A proline in a surface loop lay at the center of the site on the target, a bacterial ferredoxin, with two helices of an 89-residue minibinder gathered around it.

Target sequence: MAHIITAACIGTKDRSCVDACPVDCIHPYPEGDGQAAYDQAEQLYIDPDTCIDCGACVPVCPVSAIYPDDDLPADMEQFREINAAYYRNR

Starting binder sequence: GLHRRREEAIERLVERVRRELDEETARFFERKMRAFVVVWEAMSSRGARERLARAHEETLLRIVRRKHGERAVRALRRHIEEAVRILAQ

In silico complex, binder last:
Amino acid sequence: MAHIITAACIGTKDRSCVDACPVDCIHPYPEGDGQAAYDQAEQLYIDPDTCIDCGACVPVCPVSAIYPDDDLPADMEQFREINAAYYRNR
Amino acid sequence: GLHRRREEAIERLVERVRRELDEETARFFERKMRAFVVVWEAMSSRGARERLARAHEETLLRIVRRKHGERAVRALRRHIEEAVRILAQ
């Protein structure tokens, strides 16, 4: 299962998680997707098809926005689709 | 030791990418390869490690293909495979 970026990322988009990801499954960021895409995105998103569930992104997030799928709080379930939808539409 | 061999492998591939492609791609490679080593050392499952190594190799090739095309992929594939093999010891 993949990790999921949730509401705490909204408005922060720190990018430490991008640097920690060995498979580059976290977008958008300026160097990979362009500044406009980064500026327009409400949060950062994890691609569930590429994520290997390693967890490296969790401790580096300054706002603790990232959860493993099986530890996602019940009131945050919509973020599964929010993360996945970003990659279906780009 | 293994640490030194990994550092040498990273430096060799990064310098080749810098010389043959560009500085931006070289910095991307260095960051991702160092992230790989951290995650590799934290894993205990051989299966998970094998999946990580394959996914990491594919990640490096994907970036080369996206930014520089198939000719660059053909030029770098063996070097990327060798580097990942050394990192994954």
């Amino acid at each position: 299962m993949a990790h999921i970026i949730t509401a705490a990322c909204i408005g922060t988009k720190d990018r430490s998680c991008v640097d920690a990801c060995p498979v580059d499954c976290i977008h958008p960021y300026p160097e990979g997707d362009g500044q406009a895409a980064y500026d327009q995105a409400e949060q950062l998103y994890i691609d569930p098809d590429t994520c290997i569930d390693c967890g490296a992104c969790v401790p580096v997030c300054p706002v603790s926005a990232i959860y493993p799928d099986d530890d996602l709080p019940a009131d945050m379930e919509q973020f599964r689709e929010i993360n996945a939808a970003y990659y279906r539409n780009r | 030791g293994l640490h030194r061999r990994r550092e040498e492998a990273i430096e060799r591939l990064v310098e080749r990418v810098r010389r043959e492609l560009d500085e931006e791609t070289a910095r991307f490679f260095e960051r991702k390869m160092r992230a790989f080593v951290v995650v590799w050392e934290a894993m205990s499952s051989r299966g998970a490690r094998e999946r990580l190594a394959r996914a990491h190799e594919e990640t490096l090739l994907r970036i080369v293909r996206r930014k520089h095309g198939e000719r660059a992929v053909r030029a770098l594939r063996r070097h990327i495979e060798e580097a990942v093999r050394i990192l994954a010891q």

That proline, P22, met binder residues A35 and V39 from helix 2 and L52 and H56 from helix 3. Nearby, binder F28 and K32 lay against target D24, K32 hydrogen-bonded to the backbone of target V18 and C21, and binder T59 and R62 bonded to that of target V23.

Each trial made one mutation in the parent, meaning the best binder up to that point. All structures and outcomes came from calculation, and none was measured in the laboratory.

## Trial 1: R62K

With R62K in helix 3, predicted affinity rose sharply. The arginine had hydrogen-bonded to the backbone of target V23, whereas the lysine kept the positive charge but made no lasting contact with the target. Losing a bond did not explain the gain. K62 was carried forward.

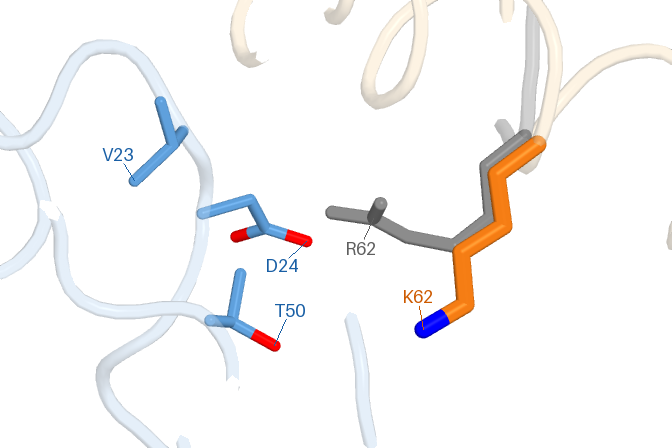
R62K near target V23, D24 and T50, with the old side chain in gray, the new one in orange and target residues in blue. Throughout, dashed lines are the polar contacts of just the one model drawn; the text counts only contacts that most of the models share.

## Trial 2: E24L

The modelled interaction got stronger with E24L in helix 2. The glutamate had only grazed target E31, while the leucine settled against it. Removing a negative charge beside another probably helped, as may leucine's fit against the hydrocarbon part of E31. Although binder K32 stopped packing against target D24, L24 joined the parent.

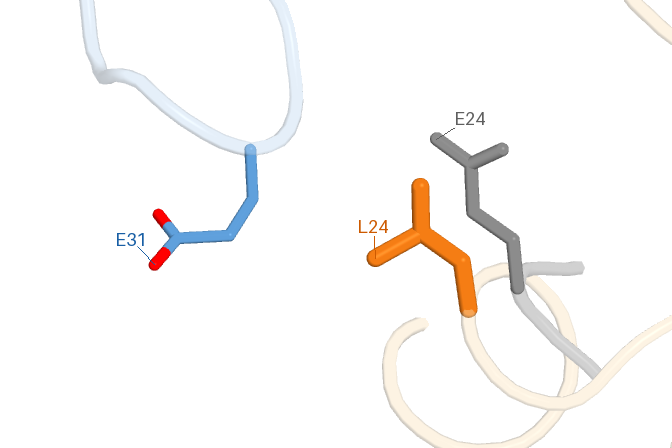
E24L beside target E31.

## Trial 3: H56W

H56W, in helix 3, was strongly disfavored by the calculation. Tryptophan rested on target P22 but gave up the histidine's hydrogen bond to that residue's backbone, perhaps because the larger ring could not align its donor. Binder R31 gained a salt bridge with target D19 while nearing the like charge of target R15. The parent kept H56.

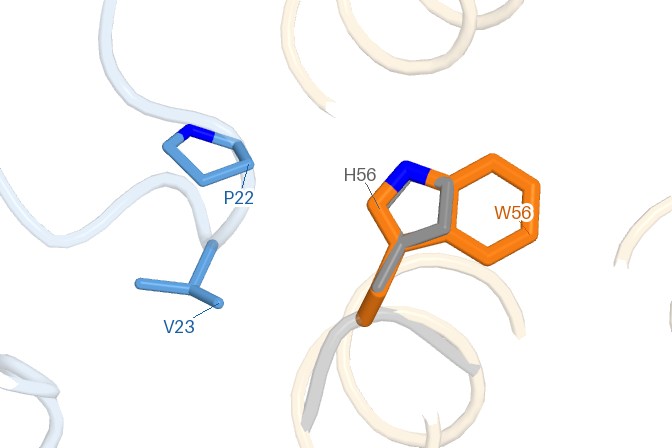
H56W with target P22 and V23.

## Trial 4: K32Y

Predicted affinity fell steeply with K32Y in helix 2. The lysine had donated hydrogen bonds to the backbone of target V18 and C21. The variant could not be placed reliably on the target, leaving its contacts uncertain, but a rigid aromatic ring seemed a poor substitute for a flexible chain tipped with an amine. K32 stayed.

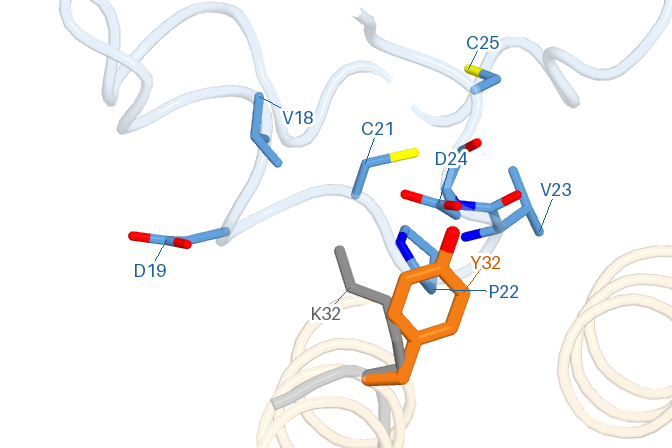
K32Y, with the variant laid onto the parent's pose, among target V18, D19 and C21 through C25.

## Trial 5: L24K

The L24K variant was predicted to bind worse. Leucine's packing against target E31 disappeared, and the lysine formed no stable contact despite its opposite charge. Since leucine had now outranked both an acidic and a basic residue, nonpolar contact appeared to matter more than charge at this helix 2 position. L24 was retained.

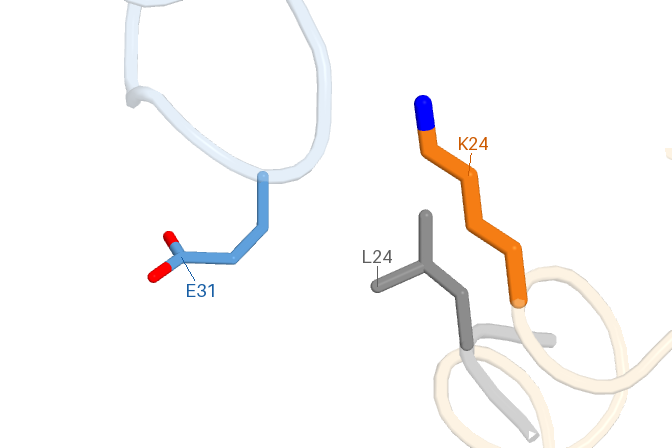
L24K next to target E31.

## Trial 6: T59L

T59L in helix 3 was computed to be unfavorable. Threonine had both touched target V23 and hydrogen-bonded to its backbone. Leucine lay against V23 and D24 but had no hydroxyl for the bond, a likely cost.

Other contacts shifted too. Binder F28 moved from target D24 to Y29 and E31, binder A35 and M43 lost touch with target P22 and C54 respectively, and binder R31 approached the similarly charged target R15. The mutation was dropped.

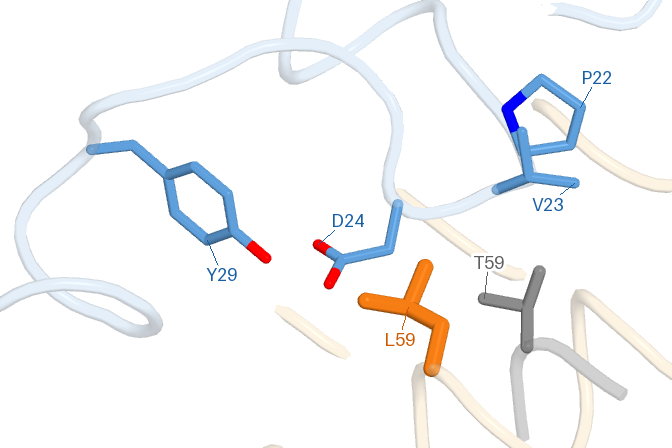
T59L with target P22, V23, D24 and Y29.

## Trial 7: A35L

The modelled interaction got much weaker with A35L in helix 2. Alanine's methyl group had nestled against target A20 and P22. No dependable binding geometry emerged for the leucine variant, so crowding was a plausible cause but could not be confirmed. The parent kept A35.

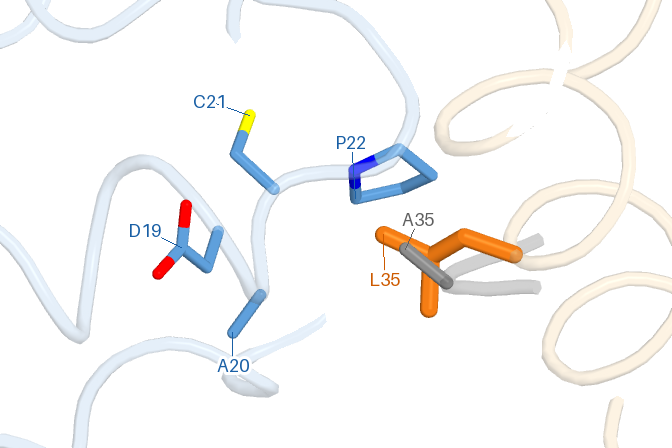
A35L alongside target D19, A20, C21 and P22.

## Trial 8: F28H

F28H in helix 2 lowered predicted affinity by a wide margin. Phenylalanine had lain against target D24, while the smaller, more polar histidine packed against target Y29 and hydrogen-bonded to it. Binder K32 regained packing and a salt bridge with D24, but binder M43 left target C54 and binder R66 came near another positive residue, target R90. The new polar contacts apparently could not offset the losses, and F28 remained.

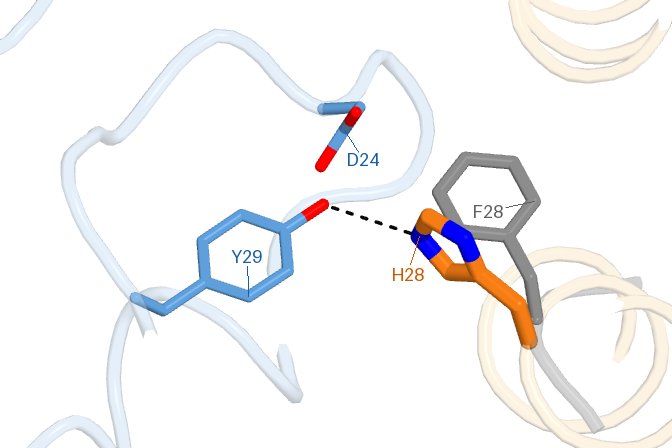
F28H with target D24 and Y29.

## Trial 9: K67R

The calculation favored K67R in helix 3. Lysine had made no persistent contact with the target, whereas arginine hydrogen-bonded to the backbone of target E31. With the charge unchanged, the benefit probably came from arginine's longer reach and broad guanidinium group. R67 became part of the parent.

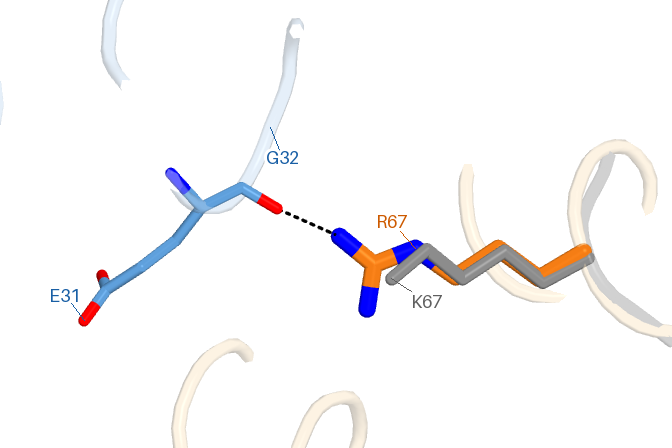
K67R near target E31 and G32.

## Trial 10: F28N

F28N weakened the modelled interaction. Like histidine, asparagine traded contact with target D24 for packing and a hydrogen bond with target Y29. Binder K32 gained a salt bridge with D24 but lost its bond to the target C21 backbone, and binder T59 also came against D24. Once again, binder M43 left target C54 and binder R66 neared target R90. The repeated pattern suggested that phenylalanine helped seat the whole binder, and it was kept.

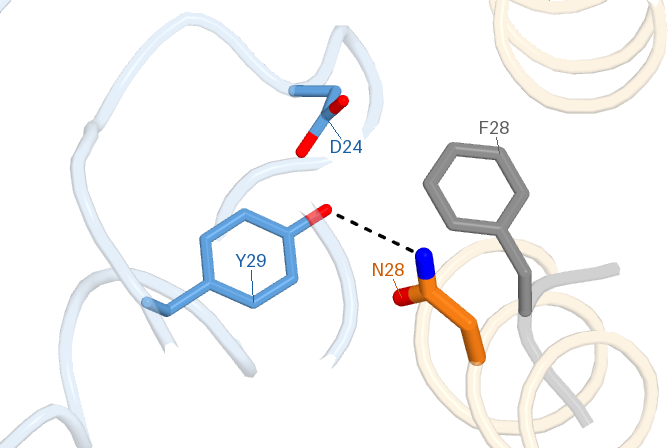
F28N beside target D24 and Y29.

## Trial 11: R66K

Predicted affinity was essentially unchanged by R66K in helix 3. Arginine had no sustained contact with the target and lysine merely brushed target G32, as might be expected of a conservative swap at the rim of an interface. R66 stayed in the parent.

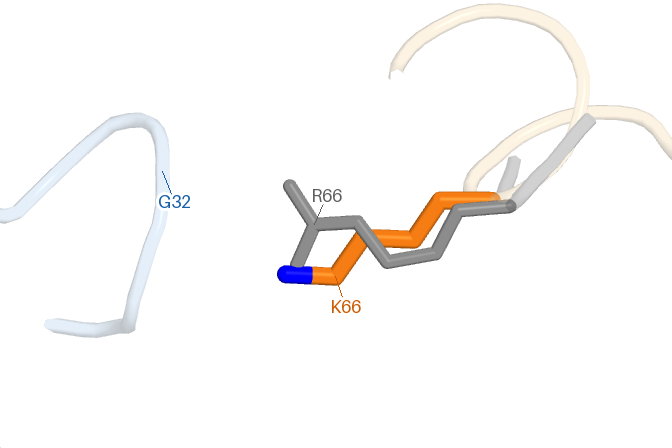
R66K near target G32.

## Trial 12: K32M

K32M was computed to be highly unfavorable. In this parent, the lysine lay against target P22 and D24 and bonded to the backbone of V18 and C21. Methionine kept only the D24 contact, and binder F28 slid from target D24 to Y29. Because methionine resembles lysine in shape, the result pointed to the charged amine and its backbone bonds as the important feature. The mutation was discarded.

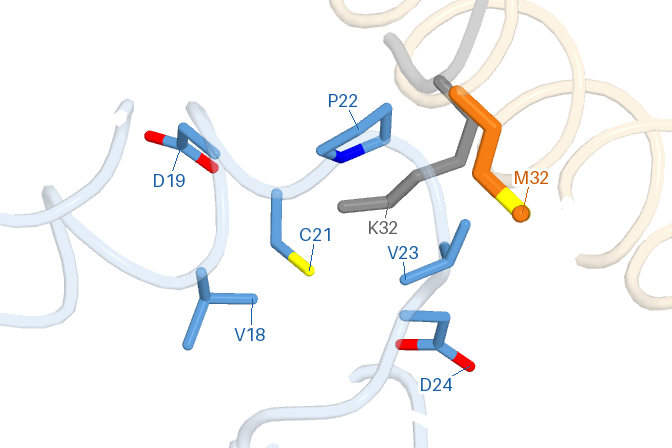
K32M among target V18, D19 and C21 through D24.

## Trial 13: A35M

With A35M, the design was predicted to bind far worse. Methionine still touched target A20 but lost alanine's contact with P22, while binder A55 and T59 gained contacts with target V23 and D24 respectively. Both branched leucine and flexible methionine had now fared poorly, implying room for only a small side chain. A35 was retained.

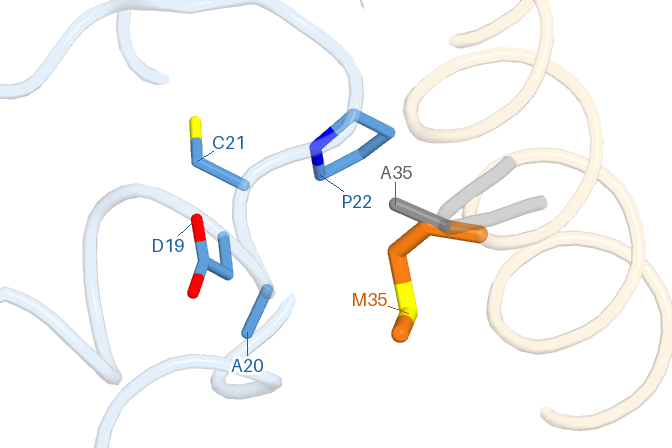
A35M with target D19, A20, C21 and P22.

## Trial 14: R67M

R67M caused a large fall in predicted affinity. Methionine could not donate arginine's hydrogen bond to the target E31 backbone and found no lasting contact of its own. Binder M43 also lost target C54, although binder K32 gained a salt bridge with target D24. Both the missing bond and the loss of positive charge near an acidic target may have contributed. The parent kept R67.

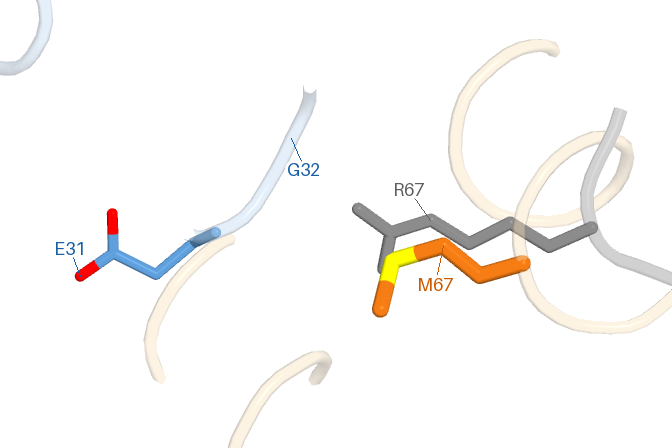
R67M beside target E31 and G32.

## Trial 15: M43S

M43S, in a binder loop, was computed to be roughly neutral. The short, polar serine gave up methionine's contact with target C54, and binder R67 lost its bond to the target E31 backbone. The contacts did not explain why this cost so little, a caution against crediting that bond alone for arginine's advantage. M43 remained.

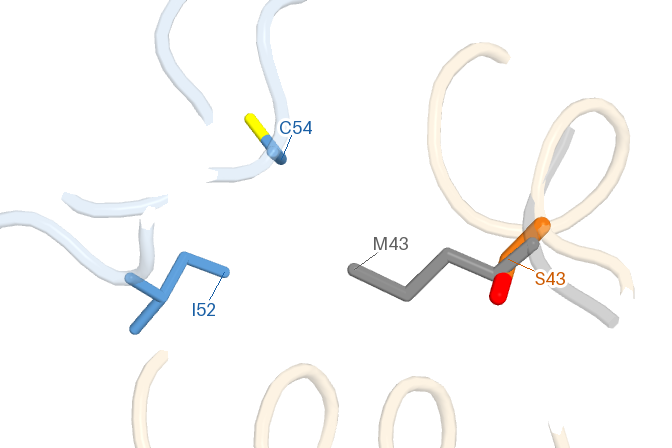
M43S near target I52 and C54.

## Trial 16: H3R

H3R in helix 1 left the modelled interaction about as strong as before. Neither side chain engaged the target consistently, so the added charge was probably too remote to matter. The mutation was not carried forward.

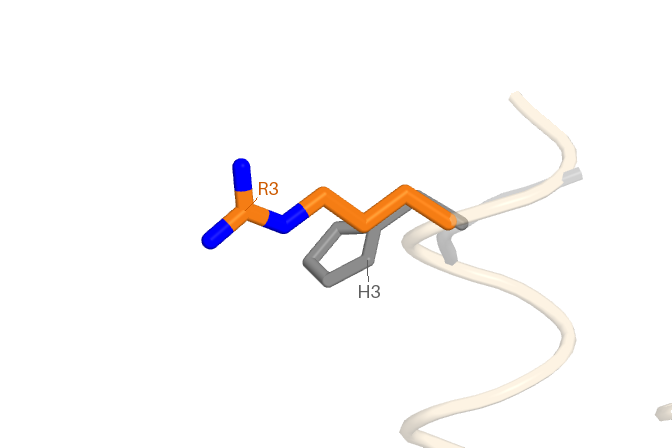
H3R, with no target residue close enough to be drawn.

## The resulting design

The best design overall carried R62K, E24L and K67R. Its interface was modelled with confidence, and it was predicted to bind far better than the starting binder.

Final binder sequence: GLHRRREEAIERLVERVRRELDELTARFFERKMRAFVVVWEAMSSRGARERLARAHEETLLKIVRRRHGERAVRALRRHIEEAVRILAQ

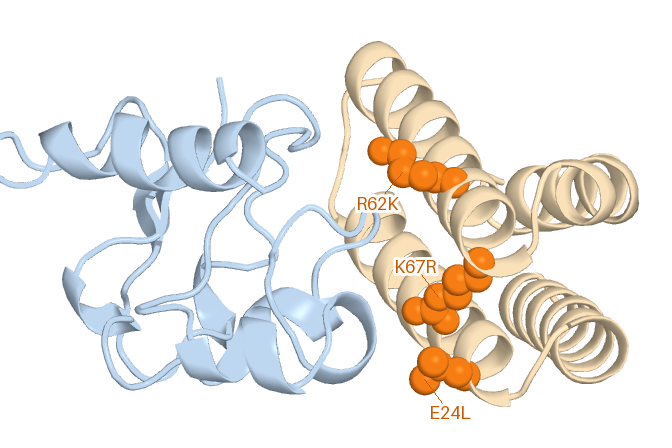
The whole final complex, with the target in pale blue, the binder in pale orange and the side chains changed by E24L, R62K and K67R as orange spheres.

## What the predictions favored

The predictions favored a binder that surrounded target P22 and hydrogen-bonded to the exposed backbone around it. That meant lysine at binder position 32 for target V18 and C21, histidine at 56 for P22, threonine at 59 for V23, and a small alanine at 35 against A20 and P22. Binder V39 and L52 added nonpolar contacts with target P22, C54 and I52, but were never varied.

Farther out, the calculation preferred phenylalanine at binder position 28 against target D24, with leucine at 24 and arginine at 67 meeting target E31. Lysine was much preferred to arginine at 62, for no evident structural reason, while positions 3, 43 and 66 each tolerated the one substitution tried.

The changes to avoid, by these predictions, were added bulk at 35, loss of the backbone hydrogen bonds from 32, 56 or 59, polar replacements at 28, charged residues at 24 and removal of the basic side chain at 67. A new salt bridge to target D19 or D24 never made up for such a change.